Mutations in a nanobody designed against a putative RNA-directed DNA polymerase

The target is a putative RNA-directed DNA polymerase from the 50 kb inversion clade, possibly a single domain of it: MSKFDIEKFDGKISFSIWRVQMRVVLIQSRLKKVLDGKSKKPTSMTDDQWDELDEKTLSSIQLCLSNEVLLEVANKETVAALWLKLETLYMT

The starting nanobody, numbered sequentially rather than by an antibody scheme, is: QVQLVESGGGSVQAGGSLRLSCAASGNISSLNIMGWFRQGPGKEREGVASIILLLGKTYYTDSVKGRFTISQDNAKNTIYLQMNSLKPEDTAMYFCAGASARSVSGIGDLDYGYWGRGTQVTVSS

All structures and outcomes here are predicted by computation, and none has been tested experimentally.

The first variant changes L to D at position 54, in CDR2 of the starting design, which serves as the template. The predicted effect is strongly negative. L54 lies against target L31, K56, T57 and S60, whereas D54 yields no reliable complex. Aspartate probably pays to shed water at this partly nonpolar site, despite the nearby lysine.

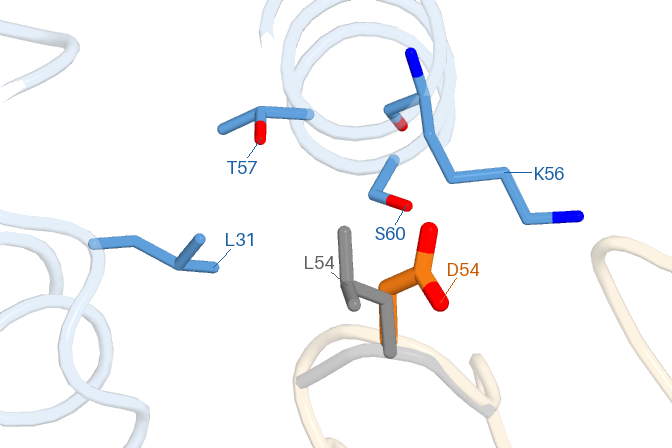
L to D at position 54, overlaid on the template complex near target L31, K56, T57 and S60, with the old side chain gray, the new one orange and target residues blue. Dashes in these pictures mark polar contacts in a single prediction; the text counts only contacts that most of the models share.

Changing S to L at position 29 (CDR1) and L to I at position 55 (CDR2) is computed to be essentially neutral. Binder residue 29 keeps its backbone hydrogen bond to target K56, and I55 touches target V25 and S60 as leucine does. Although the binder moves somewhat, these preserved contacts fit the unchanged outcome. The template stays the same.

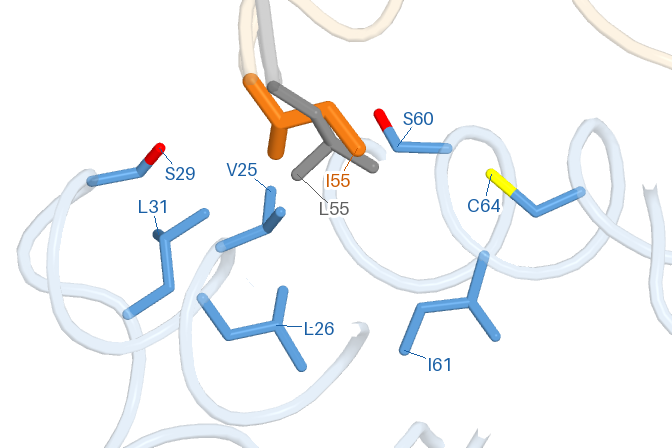
L to I at position 55, with target V25, L26, L31 and S60.

The next variant, I to V at position 33 (CDR1) with K to M at position 57 (CDR2), is predicted to stabilize the complex. V33 retains the contact with target L63. K57 meets target I6 and C64, and M57 also reaches M22 and V25. An uncharged chain plausibly suits this hydrophobic patch better, though the mutations are not tested separately. This variant becomes the template.

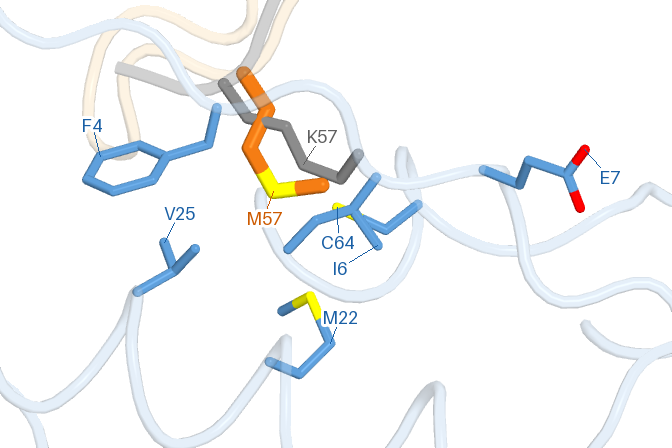
K to M at position 57, with target I6, M22, V25 and C64.

For M to V at position 57 alone, the predicted effect is positive. Valine keeps target I6 and V25 but gives up M22 and C64, while binder Y59 gains contact with target E7. A compact, branched side chain may cover the essential part of the patch with less flexibility to lose on binding. V57 is carried forward.

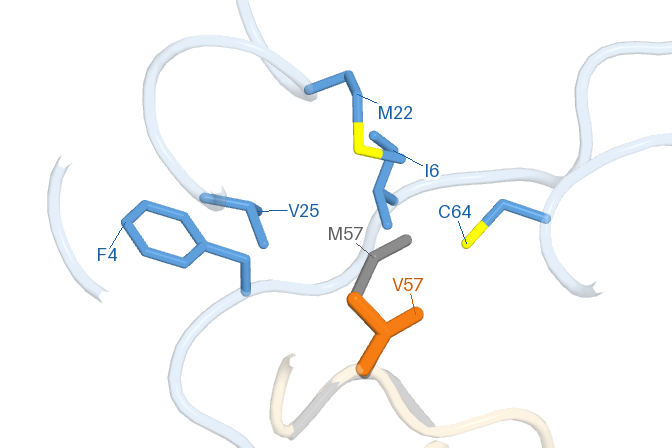
M to V at position 57, with target I6, M22, V25 and C64.

Combining N to F at position 32 (CDR1) with G to T at position 56 (CDR2) is computed to be unfavorable. F32 trades a hydrogen bond to target K56 for packing against S59 and L63, and the backbone of binder L31 also releases K56. T56 reaches target S2 and K3, where glycine has no stable partner. The added contacts apparently do not repay the lost hydrogen bonds, and neither mutation is kept.

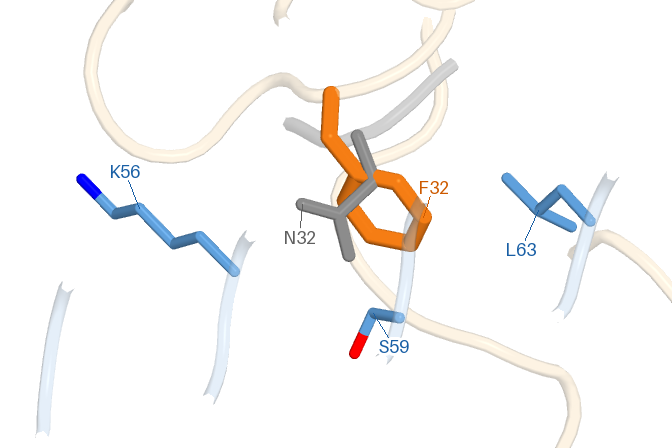
N to F at position 32, with target K56, S59 and L63.

L to V at position 31 (CDR1) and R to E at position 102 (CDR3) are together predicted to destabilize the complex greatly. In the template, binder L31 bonds to target K56 through its backbone, and R102 donates hydrogen bonds to target N67 and the backbone of Q62 and L65. The variant has no dependable binding geometry. Glutamate is shorter and cannot donate these bonds, making it the likelier cause, though V31 may contribute.

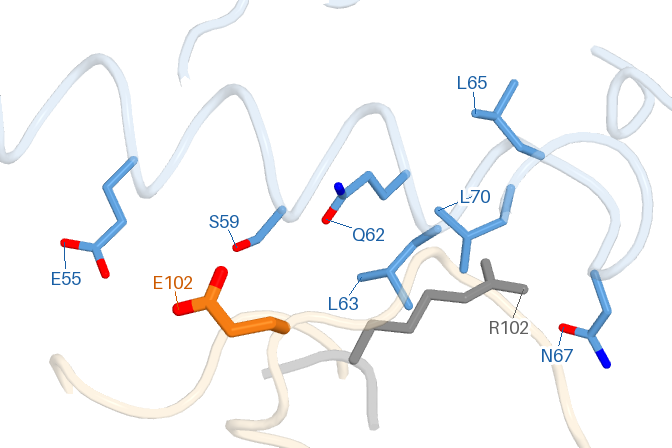
R to E at position 102, overlaid on the template complex near target Q62, L63, L65, N67 and L70.

With L to I at position 55 and S to G at position 103 (CDR3), the predicted effect is strongly positive. I55 still touches target V25 and S60. S103 has no lasting contact, but the G103 backbone hydrogen-bonds to target Q62. Binder S105 gains a backbone bond to target K8, R102 meets target L58 and Y59 reaches target C64, while binder L110 leaves target L63. Glycine may let CDR3 settle differently, although its share cannot be separated from that of I55. Both mutations enter the template.

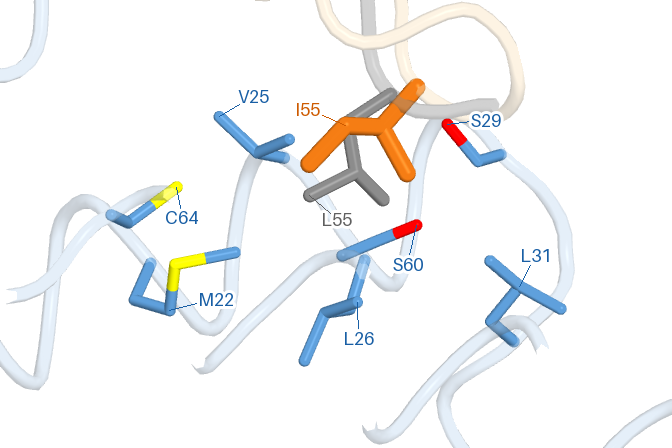
L to I at position 55, with target M22, V25, L26 and S60.

A variant carrying V to A at position 57 and S to G at position 105 (CDR3) is computed to be highly unfavorable. Alanine loses target V25 and only grazes I6, suggesting that it is too small for the patch. G105 loses both the hydrogen bond to target N67 and the backbone bond to K8, and the binder repositions. Either loss could account for the result.

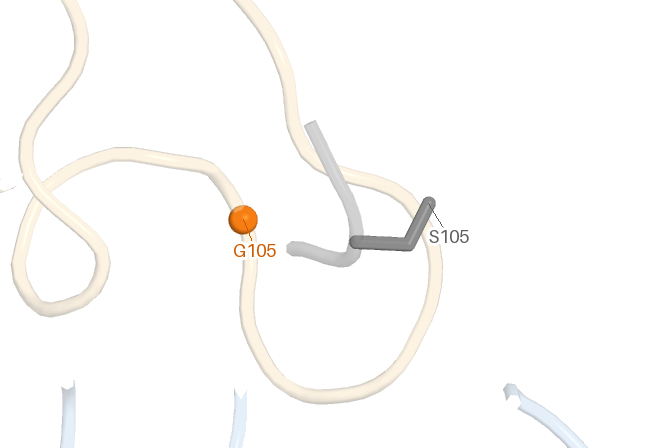
S to G at position 105, with the old binder overlaid on the new pose and no target residue near enough to draw.

Next come N to D at position 32 and I to L at position 55, for which the predicted effect is strongly negative. D32 forms a salt bridge with target K56 in place of a hydrogen bond but leaves S59, while L55 keeps target V25 and S60. The binder shifts, and G103 loses its bond to target Q62. An attractive charge pair thus need not improve the interface as a whole.

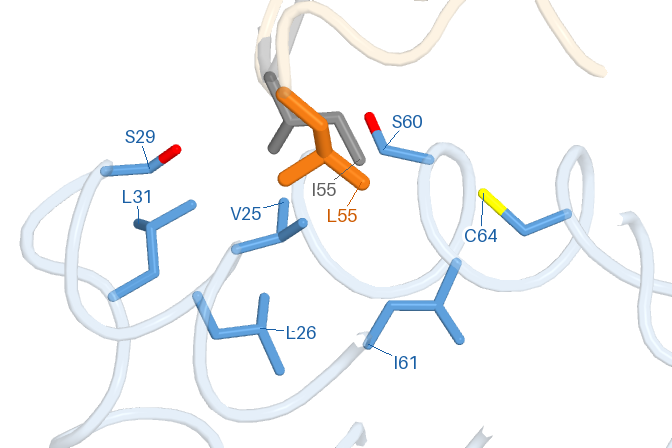
I to L at position 55, with target V25, L26, L31 and S60.

V to L at position 33, paired with L to I at position 54, is predicted to destabilize the complex substantially. Each keeps its target partners, L63 for residue 33 and L31 and K56 for residue 54. However, the binder moves: its L31 backbone releases target K56, and N32 switches from the K56 side chain to that residue's backbone and S60. The altered side-chain shapes may displace CDR1.

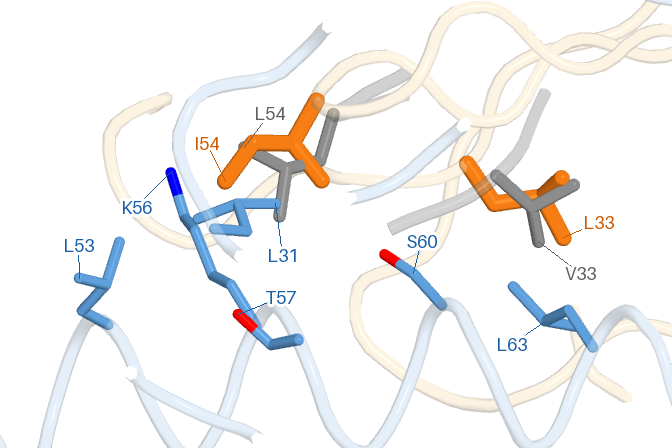
L to I at position 54 and V to L at position 33, with target L31, K56, S60 and L63.

Introducing I to E at position 55 and Y to S at position 59 (CDR2) is computed to be very unfavorable. I55 covers target V25 and S60, and Y59 spans target E7, K8 and C64; without them, no credible complex is obtained. Placing a charge beside V25 and removing the aromatic ring are both plausible causes.

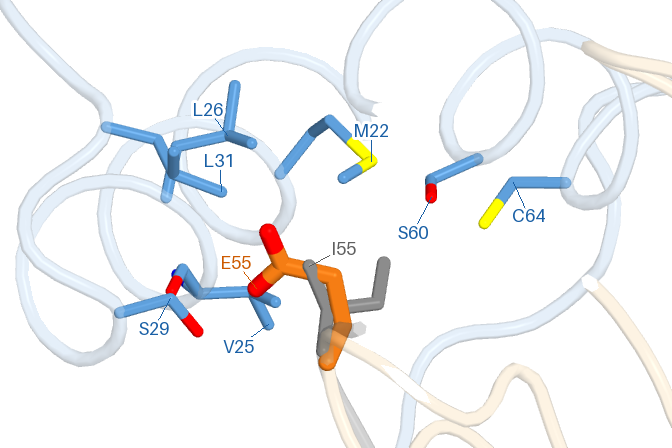
I to E at position 55, overlaid on the template complex near target M22, V25, L26 and S60.

The predicted effect of I to G at position 52 (CDR2) with Y to R at position 59 is large and negative. Glycine retains only marginal contact with target S60 and L63, against which isoleucine packs. R59 hydrogen-bonds to target N67 but loses E7 and C64 and brings a positive charge close to K8. The binder reorients, with I55 and V57 both leaving target V25. Lost packing and repulsion may each contribute.

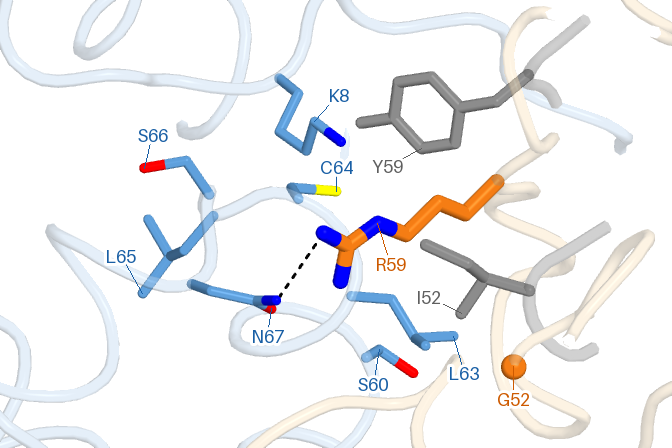
Y to R at position 59 and I to G at position 52, with target K8, S60, L63, C64 and N67.

Changing L to I at position 31 and Y to M at position 59 is predicted to be markedly destabilizing. Binder I31 loses the backbone bond to target K56, and M59 merely brushes target K8 and L63. In the altered arrangement, binder G56 and T58 bond to the backbone of target F4, which apparently does not compensate for the tyrosine contacts and K56 bonds.

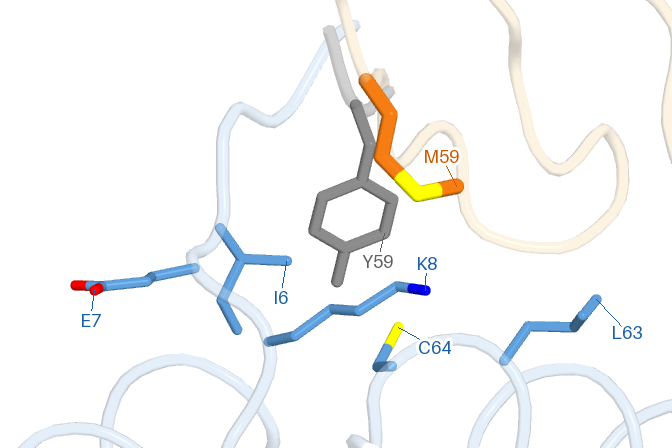
Y to M at position 59, with target E7, K8, L63 and C64.

On its own, V to L at position 33 is computed to be unfavorable. Leucine still meets target L63, but binder L31 and N32 lose their hydrogen bonds to target K56, and N32 bonds to S60 instead. A larger residue here seems to disturb its CDR1 neighbors. The penalty is smaller than in the variant that also carries I54, suggesting that I54 adds a cost there. The template keeps V33.

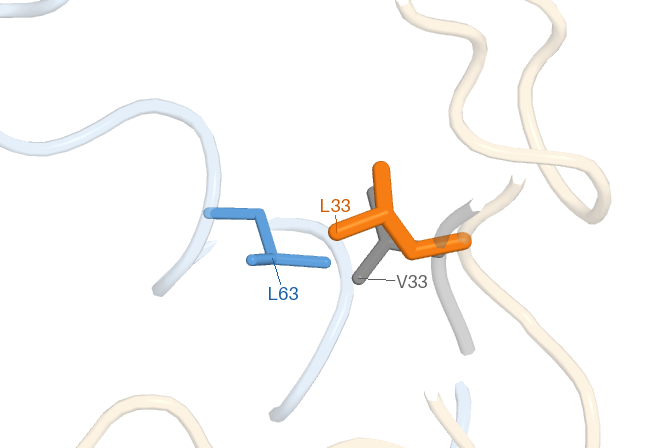
V to L at position 33, with target L63.

Within CDR3, V to T at position 104 and S to I at position 105 have a strongly negative predicted effect. Residue 104 is peripheral in both forms, lightly touching target L63. I105 loses the bonds to target K8 and N67 and only skims the latter, and binder N32 releases target K56. Loss of the serine hydroxyl is a likely, but not isolated, cause.

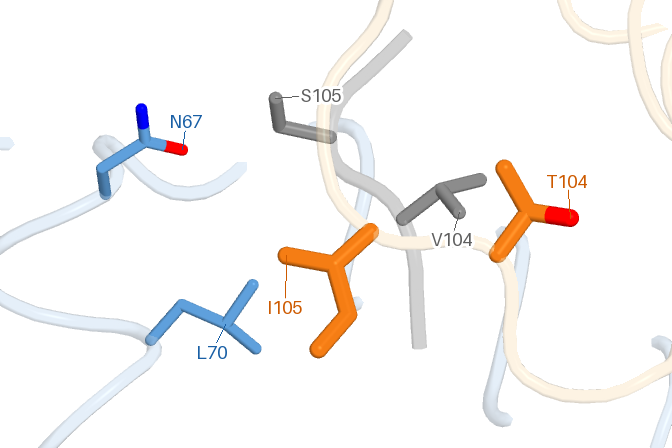
S to I at position 105 and V to T at position 104, with the old binder overlaid on the new pose near target N67 and L70.

The single mutation Y to V at position 59 is predicted to destabilize the complex severely. Valine makes no persistent contact where tyrosine spans target E7, K8 and C64. The binder slides, and its R102 and G103 lose target L58 and Q62, respectively. Together with the serine, arginine and methionine variants, this suggests that the site needs the reach and flat surface of the ring.

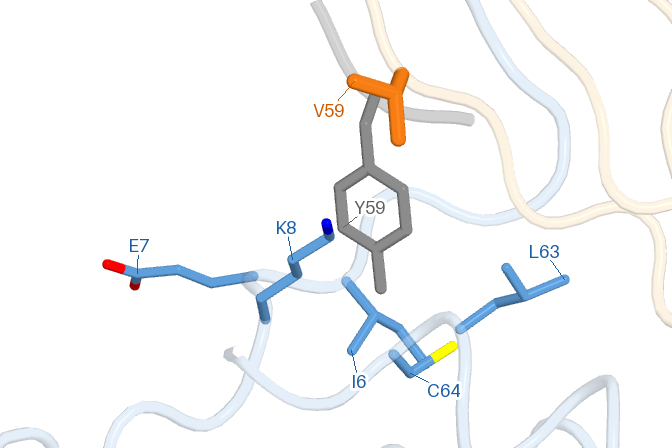
Y to V at position 59, with target E7, K8, L63 and C64.

I to L at position 55 combined with S to D at position 105 is computed to be highly unfavorable. L55 retains target V25 and S60, but D105 holds neither K8 nor N67, despite the lysine's opposite charge. The binder moves and Y59 leaves target C64. Aspartate may fit poorly here, although L55 also appears in the unfavorable D32 variant and could share the responsibility.

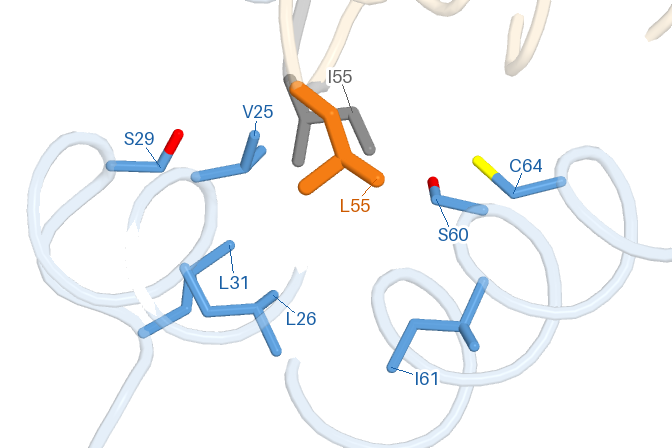
I to L at position 55, with target V25, L26, L31 and S60.

For L to Q at position 31 with V to I at position 104, the predicted effect is strongly negative. I104 packs more fully against target L63 than valine does, but binder Q31 loses the backbone bond to target K56. As the binder shifts, N32 also releases target K56 and Y59 leaves target E7. The local gain seems too small to offset these losses.

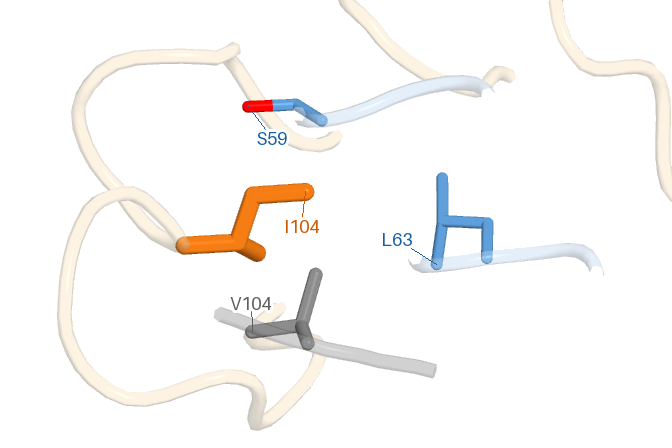
V to I at position 104, with the old binder overlaid on the new pose near target S59 and L63.

The best design overall is the template carrying V33, I55, V57 and G103, whose interface is modelled with confidence and is computed to be far more favorable than the starting one. Its sequence is: QVQLVESGGGSVQAGGSLRLSCAASGNISSLNVMGWFRQGPGKEREGVASIILLIGVTYYTDSVKGRFTISQDNAKNTIYLQMNSLKPEDTAMYFCAGASARGVSGIGDLDYGYWGRGTQVTVSS

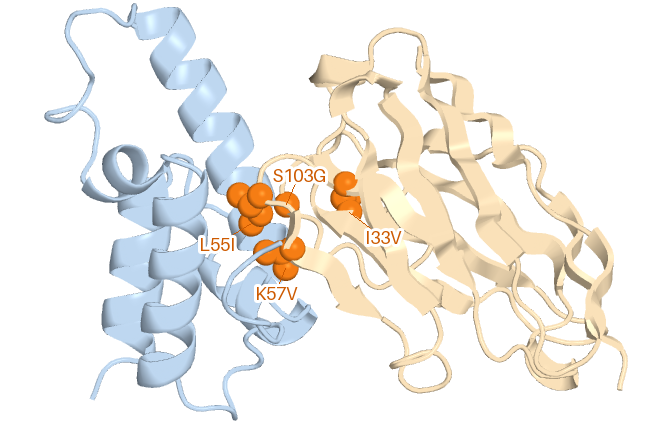
The final complex, with the target pale blue, the binder pale orange and side chains that differ from the start as orange spheres.

The predictions favor a binder that covers the target's helical face and adjoining N-terminal loop with hydrophobic CDR2 residues of well-matched size: I52 against target S60 and L63, L54 against target L31 and K56, I55 against target V25 and S60, and V57 against target I6 and V25. They also favor a tyrosine at position 59, spanning target E7, K8 and C64. In CDR1, the preferred arrangement has a compact V33 beside target L63, with the backbones of binder S29 and L31 and the side chain of N32 bonding to target K56. In CDR3, it has R102 against target L58, a flexible G103 bonding to target Q62, and a small, polar S105 engaging target K8 and N67.

The clearest changes to avoid, each unfavorable alone in the predictions, are aspartate at position 54, valine at position 59 and leucine at position 33. Paired mutations also argue, less directly, against acidic residues at positions 32, 55, 102 and 105, against trimming position 52 to glycine or 57 to alanine, and against replacing binder L31 or S105. New contacts are not predicted to help when they come with the loss of the hydrogen bonds to target K56 or Q62.